# Reshaping a minibinder against a dinitrogenase cofactor biosynthesis protein

The surface covered by this binder was made mostly of loops, with a hydrophobic patch flanked by charged and polar side chains. It belonged to a dinitrogenase iron-molybdenum cofactor biosynthesis protein, and a 63-residue minibinder lay against it with two helices.

Target sequence: MKIAIPMDDKTMEGDVCISFGRAPYFLFYDIETKDVVFIENSAATSQGGAGIKAAQMVVDNQVDALLTPRCGENAAEVLNAANVKIYKTSSASVQDNIAAFEEGTLPLLDEIHAGFHGHGGK

Starting binder: SNPFAGWSPGQVREAIRILRAQIKETQRMYFEAAARGESPRIVDDLFNKADRLLRLLNQAEAI

In silico complex, binder last:
Amino acid sequence: MKIAIPMDDKTMEGDVCISFGRAPYFLFYDIETKDVVFIENSAATSQGGAGIKAAQMVVDNQVDALLTPRCGENAAEVLNAANVKIYKTSSASVQDNIAAFEEGTLPLLDEIHAGFHGHGGK
Amino acid sequence: SNPFAGWSPGQVREAIRILRAQIKETQRMYFEAAARGESPRIVDDLFNKADRLLRLLNQAEAI
């Protein structure tokens, strides 16, 4: 199983970036092998549609899950169409969020997003 | 157009350091506000601020 996480820095001691589309880097992490790969996020420099472009990059890297604090509705549609599960990160520590994911305690973002379909449904 | 066009390399490096510090602080505030259950407006404002700062950082790094 391979996961993607938006990152401020290219280190496992770094923080999750709250802007999925504008994050400088993505961490691609294999849960089974513990392989760590950081890739610069080419969508971050986009004039518009950064979230959709970042979602496409995640899909192209063949991940099973995205761990992020927030994901826009259009980006979520791209990820859902590719069967990429979206989990909600609750803290800045990438290592804490990975541990929670492996323990099964990290909630799905779609579930939380769907419960708040109010104004600004992002 | 790039708002850092024409800046010296030293000015750009300083802007990058300041932007990274502001992004880190804004994201810390985001996670704290979300954990306290603050209003969606407060959380959205922090997200939008971080997003604007990230756009500026990307522009500075392109110089």
């Amino acid at each position: 199983m391979k996961i993607a996480i938006p990152m401020d820095d290219k280190t496992m001691e770094g923080d999750v970036c709250i802007s999925f589309g504008r994050a400088p880097y993505f961490l691609f992490y294999d849960i089974e092998t513990k392989d760590v790969v950081f890739i610069e996020n080419s969508a971050a420099t986009s004039q518009g549609g950064a979230g959709i472009k970042a979602a496409q990059m995640v899909v192209d890297n063949q991940v099973d899950a995205l761990l992020t604090p927030r994901c826009g509705e259009n980006a979520a549609e791209v990820l859902n169409a590719a069967n990429v599960k979206i989990y909600k990160t609750s803290s800045a520590s990438v290592q804490d969020n990975i541990a929670a994911f492996e323990e099964g305690t990290l909630p799905l973002l779609d579930e939380i997003h769907a419960g708040f379909h109010g104004h600004g449904g992002k | 157009s790039n708002p850092f066009a024409g800046w010296s390399p030293g000015q750009v490096r300083e802007a990058i350091r300041i932007l990274r510090a502001q992004i880190k602080e804004t994201q810390r505030m985001y996670f704290e506000a979300a954990a306290r259950g603050e209003s969606p407006r407060i959380v959205d404002d922090l997200f939008n601020k971080a997003d604007r700062l990230l756009r500026l950082l990307n522009q500075a790094e392109a110089i």

Every structure and binding outcome here was computed, not measured. Each candidate was made from the baseline, the best design up to that point, and compared with it. Substitutions always refer to the binder.

## F31V/R55I

This candidate was predicted to bind far less avidly than the starting design. F31, on the first helix, had rested against the target's I18, P69 and S90 to A92, while R55, on the second, lay beside the target's like-charged R22. The candidate could not be placed on the target with confidence. Valine may have been too small to replace the ring, though R55I could also have contributed.

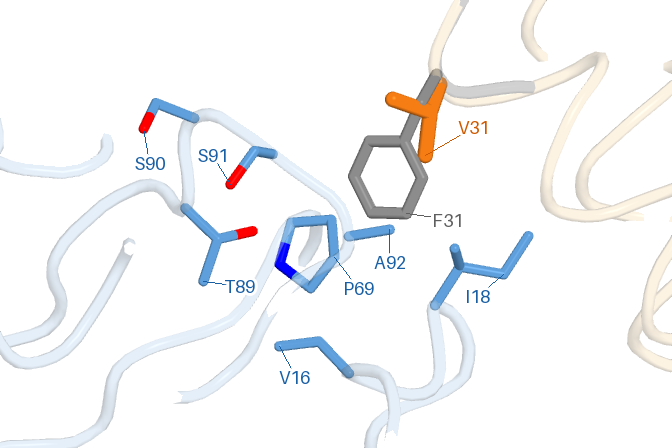
F31V near target I18, P69 and S90 to A92, with the old side chain in gray, the new one in orange and target residues in blue. These views use one predicted model apiece and draw its polar contacts as dashes; a bond that most other predictions lack is treated as absent in the text.

## F47M/N58I

F47M/N58I was expected to leave affinity about intact. Both sites lay on the second helix. Methionine kept the phenylalanine's contacts with target I18, S19 and R70, suggesting that a flexible hydrophobic chain could serve there. I58 still touched target A44 but could not make asparagine's hydrogen bond to its backbone. Elsewhere, binder K24 gained a salt bridge to target D8.

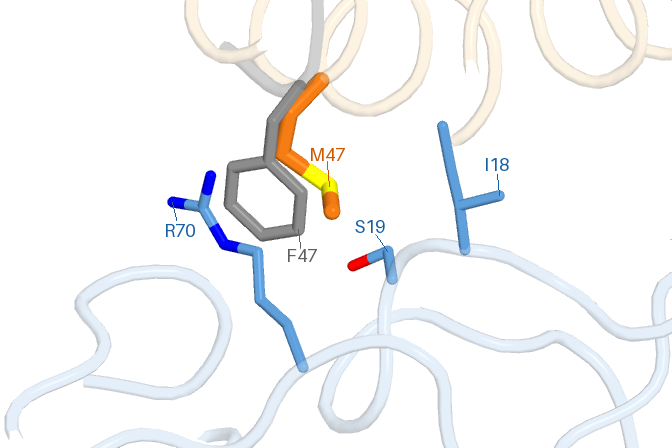
F47M beside target I18, S19 and R70.

## Y30W/F31E

The predicted effect of Y30W/F31E on binding was strongly unfavorable. Y30 and F31 had both leaned on target I18, and no reliable pose emerged once they were replaced. Burying a charged glutamate against a hydrophobic patch is usually costly, but the bulkier W30 could have shared the blame.

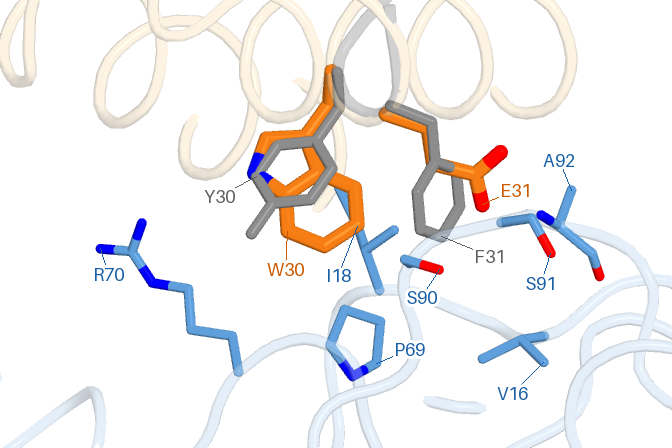
F31E and Y30W laid onto the baseline's pose, near target I18, P69, R70 and A92.

## P40E

The P40E candidate looked likely to bind about as well as the baseline. Neither proline nor glutamate at this spot on the second helix held a steady contact with the target, consistent with a position at the margin of the interface.

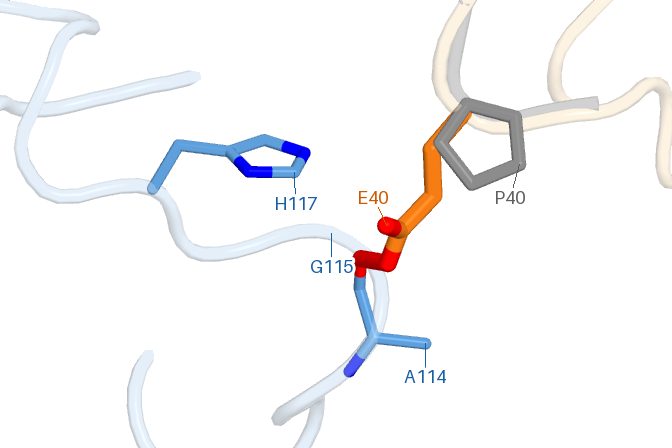
P40E with target A114, G115 and H117.

## F31M/F47Y

F31M/F47Y was expected to lower affinity sharply. Y47 preserved the contacts with target I18, S19 and R70, whereas M31 touched only S91, giving up I18, P69, S90 and A92. That pointed to position 31 as the likelier cause, with a slender chain covering less than a flat ring, although the added hydroxyl at 47 was never tested alone.

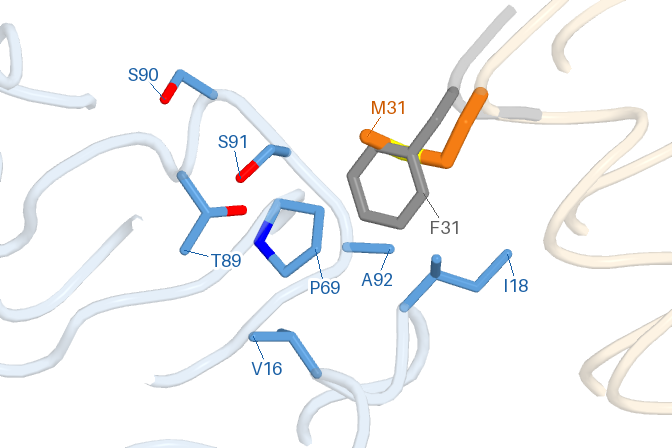
F31M among target I18, P69, S91 and A92.

## A34D/P40E

The modelled effect of A34D/P40E was favorable, and the pair entered the baseline. A34, on the first helix, had made no lasting contact, but aspartate formed a salt bridge with target K88. E40 again found no steady partner. Since P40E alone had changed little, the gain probably came from placing a negative charge beside that lysine.

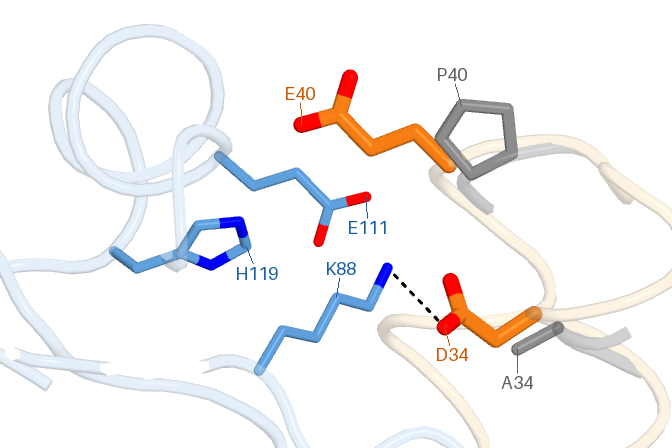
A34D and P40E with target K88, E111 and H119.

## V43L/N58Y

This candidate was predicted to bind more avidly than the baseline, and both substitutions were carried forward. On the second helix, leucine only grazed target R70, as valine had. Y58 traded asparagine's hydrogen bond to the backbone of target A44 for one to the backbone of R22, and lay against A44 and T45.

Elsewhere, binder Y30 gained a hydrogen bond to target R70 and F31 reached V16, while binder D51 lost its bond to S19 and L54 left C17 and P24. With so much adjusting, neither substitution could claim the credit alone.

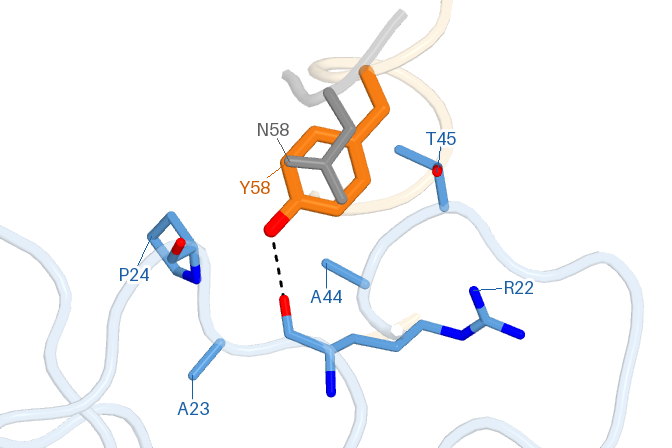
N58Y beside target R22, A44 and T45.

## D34K/Y58F

D34K/Y58F was expected to cut affinity substantially. K34 found a hydrogen bond to the backbone of target T89, but replaced the salt bridge to K88 with a pairing of positive charges. F58 lay against target R22, P24, A44 and T45, without a hydroxyl to bond to the R22 backbone. Binder Y30 also lost its bond to R70. Repulsion and lost hydrogen bonds were both plausible causes.

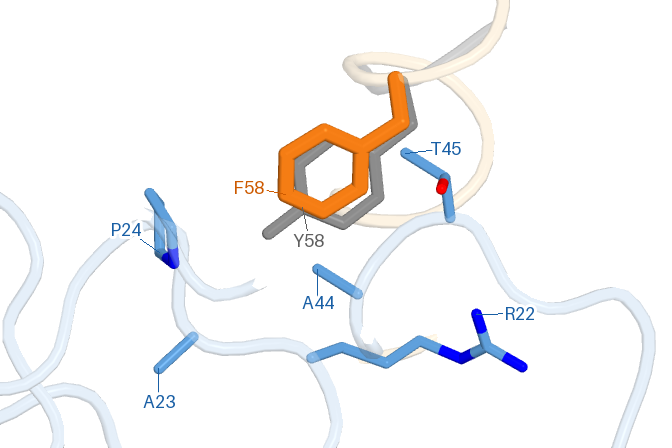
Y58F among target R22, P24, A44 and T45.

## F31L/R55D

The computed effect of F31L/R55D on binding was heavily unfavorable. D55 turned a like-charge encounter with target R22 into a salt bridge, but L31 kept only P69 and A92, losing V16, I18 and S91. The binder shifted, bringing its R20 near target R22 and pulling Y30 off R70. The new charge pair apparently could not offset the disruption, which may have begun with the smaller side chain at 31.

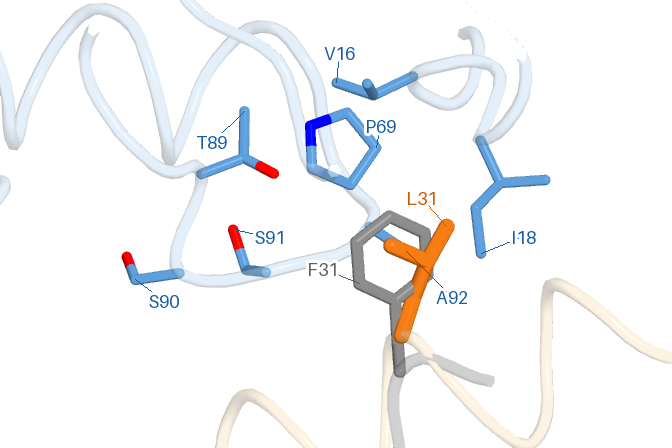
F31L with target V16, I18, P69, S91 and A92.

## Q27D/L43Y

The Q27D/L43Y candidate was likely to bind far more weakly than the baseline. Q27, on the first helix, had hydrogen-bonded to target D8 and the I18 backbone while touching C17 and I18. L43 had merely brushed R70. No trustworthy pose was found, so this candidate could not distinguish an acid near D8 from added bulk near R70 as the cause.

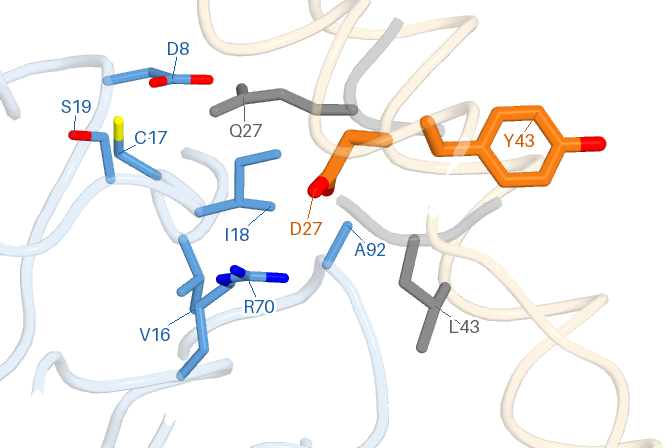
Q27D and L43Y laid onto the baseline's pose, near target D8, C17, I18 and R70.

## F31W

F31W was expected to raise affinity, and it joined the baseline. Tryptophan retained the contacts with target V16, I18, P69, S91 and A92 and extended to T89. Binder Y30 now touched P69, and D51 recovered its hydrogen bond to S19 and settled against R22. As the only substitution, F31W earned the credit, probably because its broad double ring covered the patch more fully.

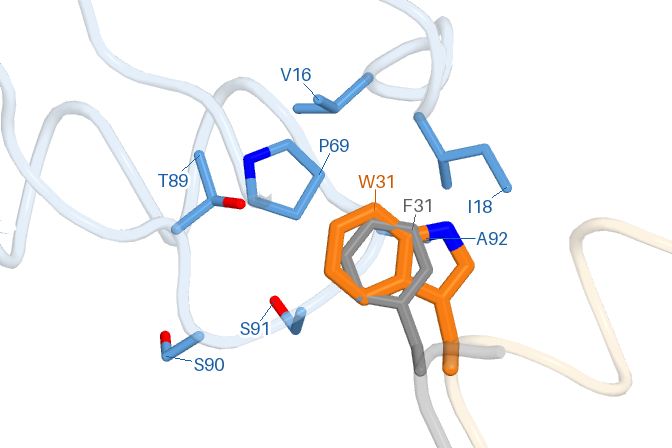
F31W among target V16, I18, P69, T89, S91 and A92.

## R55K/Y58N

The predicted effect of R55K/Y58N was essentially nil, so the baseline stood. K55 remained near the like-charged target R22 but added contact with Q47, including a backbone hydrogen bond. N58 gave up R22 and T45 and bonded to the A44 backbone again. Either the changes offset each other or tyrosine mattered less than its contacts suggested.

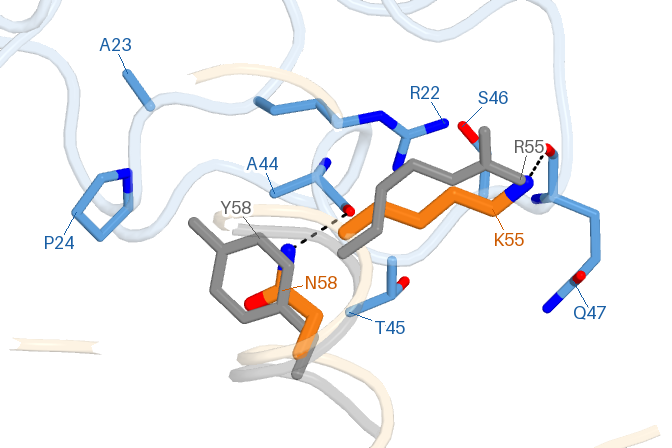
Y58N and R55K near target R22, A44, T45 and Q47.

## Y30F/E40D

This candidate was predicted to bind about as tightly as the baseline. F30 lost the hydrogen bond to target R70 but kept its ring against I18, P69 and R70, suggesting that the hydroxyl was dispensable. By this stage E40 had acquired a salt bridge to R70, which D40 preserved, though close to the target's negatively charged E111.

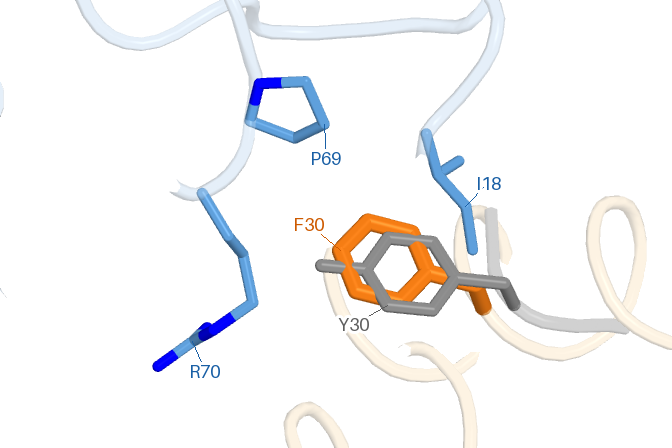
Y30F beside target I18, P69 and R70.

## W31Y/D34H

W31Y/D34H was expected to reduce affinity greatly. Y31 touched target S90 but lost V16 and T89, and H34 only skimmed K88 and S90 in place of the salt bridge. Binder D51 also let go of S19 and R22. The pair undid features of earlier gains, and their shares of the loss could not be separated.

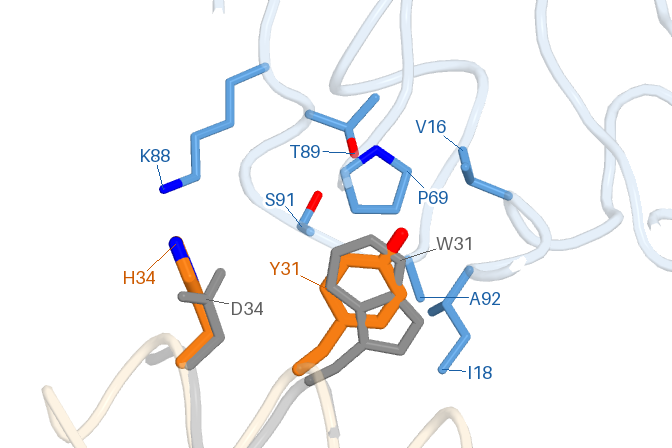
W31Y and D34H with target V16, I18, P69, K88 and T89.

## D34N/D44R

The modelled effect of D34N/D44R on binding was roughly neutral. N34 exchanged the K88 salt bridge for a hydrogen bond to the backbone of target S90. On the second helix, R44 gave up aspartate's salt bridge to target R70 and scarcely touched it. These bridges therefore seemed replaceable, perhaps because N34 found another partner and binder E40 still offered R70 a negative charge.

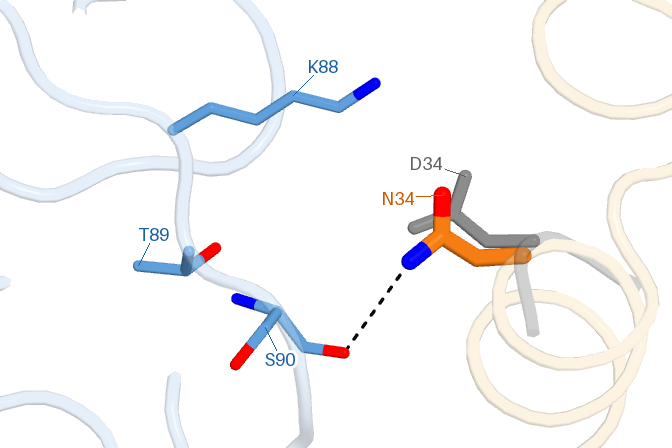
D34N near target K88, T89 and S90.

## L43Y

The L43Y candidate was likely to bind much less avidly than the baseline. Leucine had only grazed target R70, and tyrosine made no steady contact, yet the whole binder moved. Y30 left target P69 and R70 for a hydrogen bond with K88, and W31 lost I18. The local contacts did not explain the shift, though the larger ring may have been hard to accommodate in the original pose.

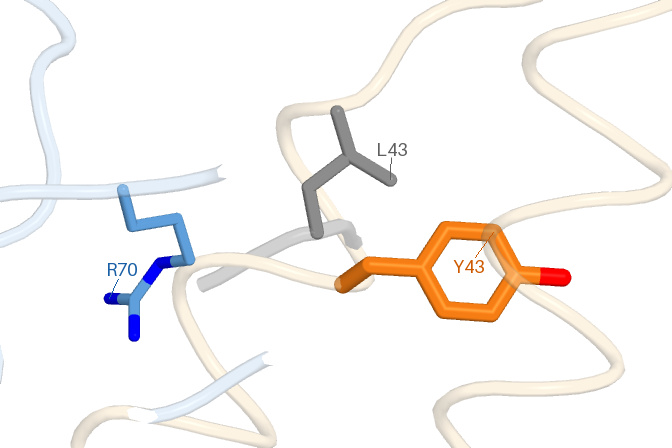
L43Y with target R70.

## Q27D

Q27D alone was expected to lower affinity steeply. Aspartate still touched target I18 but lost C17 and the hydrogen bonds to D8 and the I18 backbone. Binder D51 lost S19 and R22 as well. The shorter side chain, unable to donate a hydrogen bond when charged, was probably also repelled by D8.

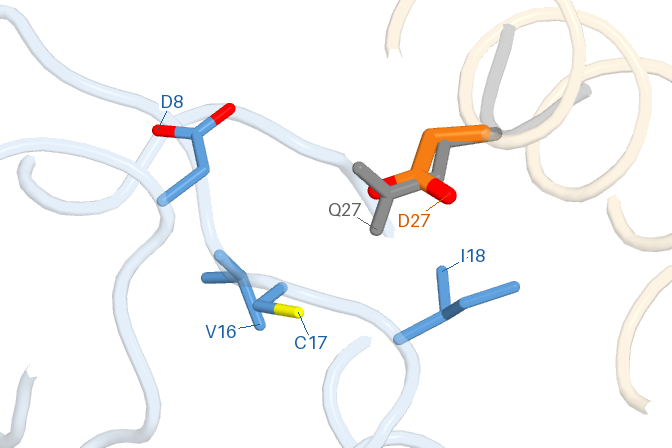
Q27D beside target D8, C17 and I18.

## Q27H

The predicted effect of Q27H was strongly unfavorable. Histidine kept a hydrogen bond to target D8 and contact with I18, but missed C17 and the I18 backbone. Binder Y30 lost P69, and D51 again lost S19 and R22. Satisfying D8 was apparently not enough, and glutamine's flexible amide seemed better shaped to engage the backbone at the same time.

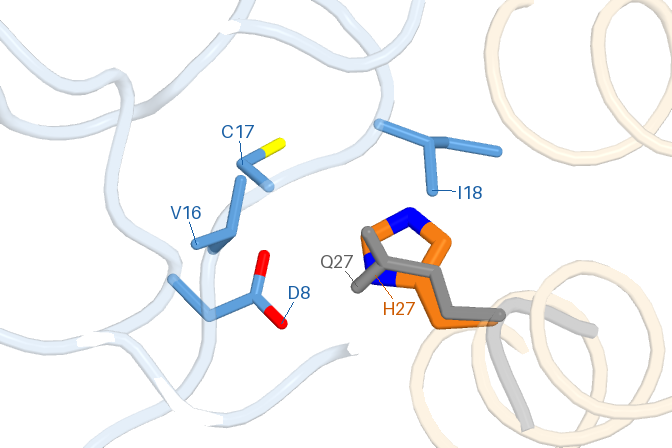
Q27H beside target D8, C17 and I18.

## What this target wants from a binder

The best design carried F31W/A34D/P40E/V43L/N58Y. It had a confidently modelled interface and was predicted to bind far better than the starting design.

Final binder: SNPFAGWSPGQVREAIRILRAQIKETQRMYWEADARGESERILDDLFNKADRLLRLLYQAEAI

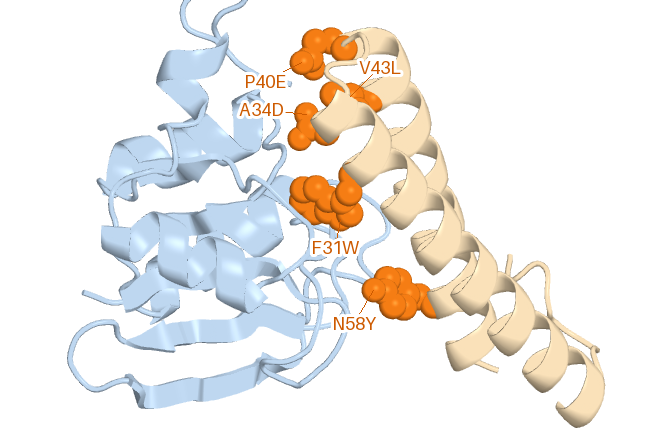
The final complex, with the target in pale blue, the binder in pale orange and the side chains that differ from the start as orange spheres.

The predictions favored an interface built on binder positions 27 and 31. Position 31 did best with tryptophan spread over target V16, I18, P69, T89, S91 and A92. Position 27 did best with glutamine, bonding to both D8 and the I18 backbone. Around them, an aromatic ring at 30 and phenylalanine or methionine at 47 completed the packing on target I18.

The edges allowed more choice. Aspartate at binder position 34 was favored beside target K88, with asparagine tolerated in one pairing. Acids at 40 and 44 met target R70, though the one at 44 appeared dispensable. Tyrosine at 58 suited the R22 backbone and the A44 loop, but asparagine did about as well alongside K55.

The clearest things to avoid were aspartate or histidine at 27 and tyrosine at 43, each predicted to be very costly alone. Every candidate that shrank residue 31 or put lysine or histidine at 34 also fared far worse, although each carried a second substitution.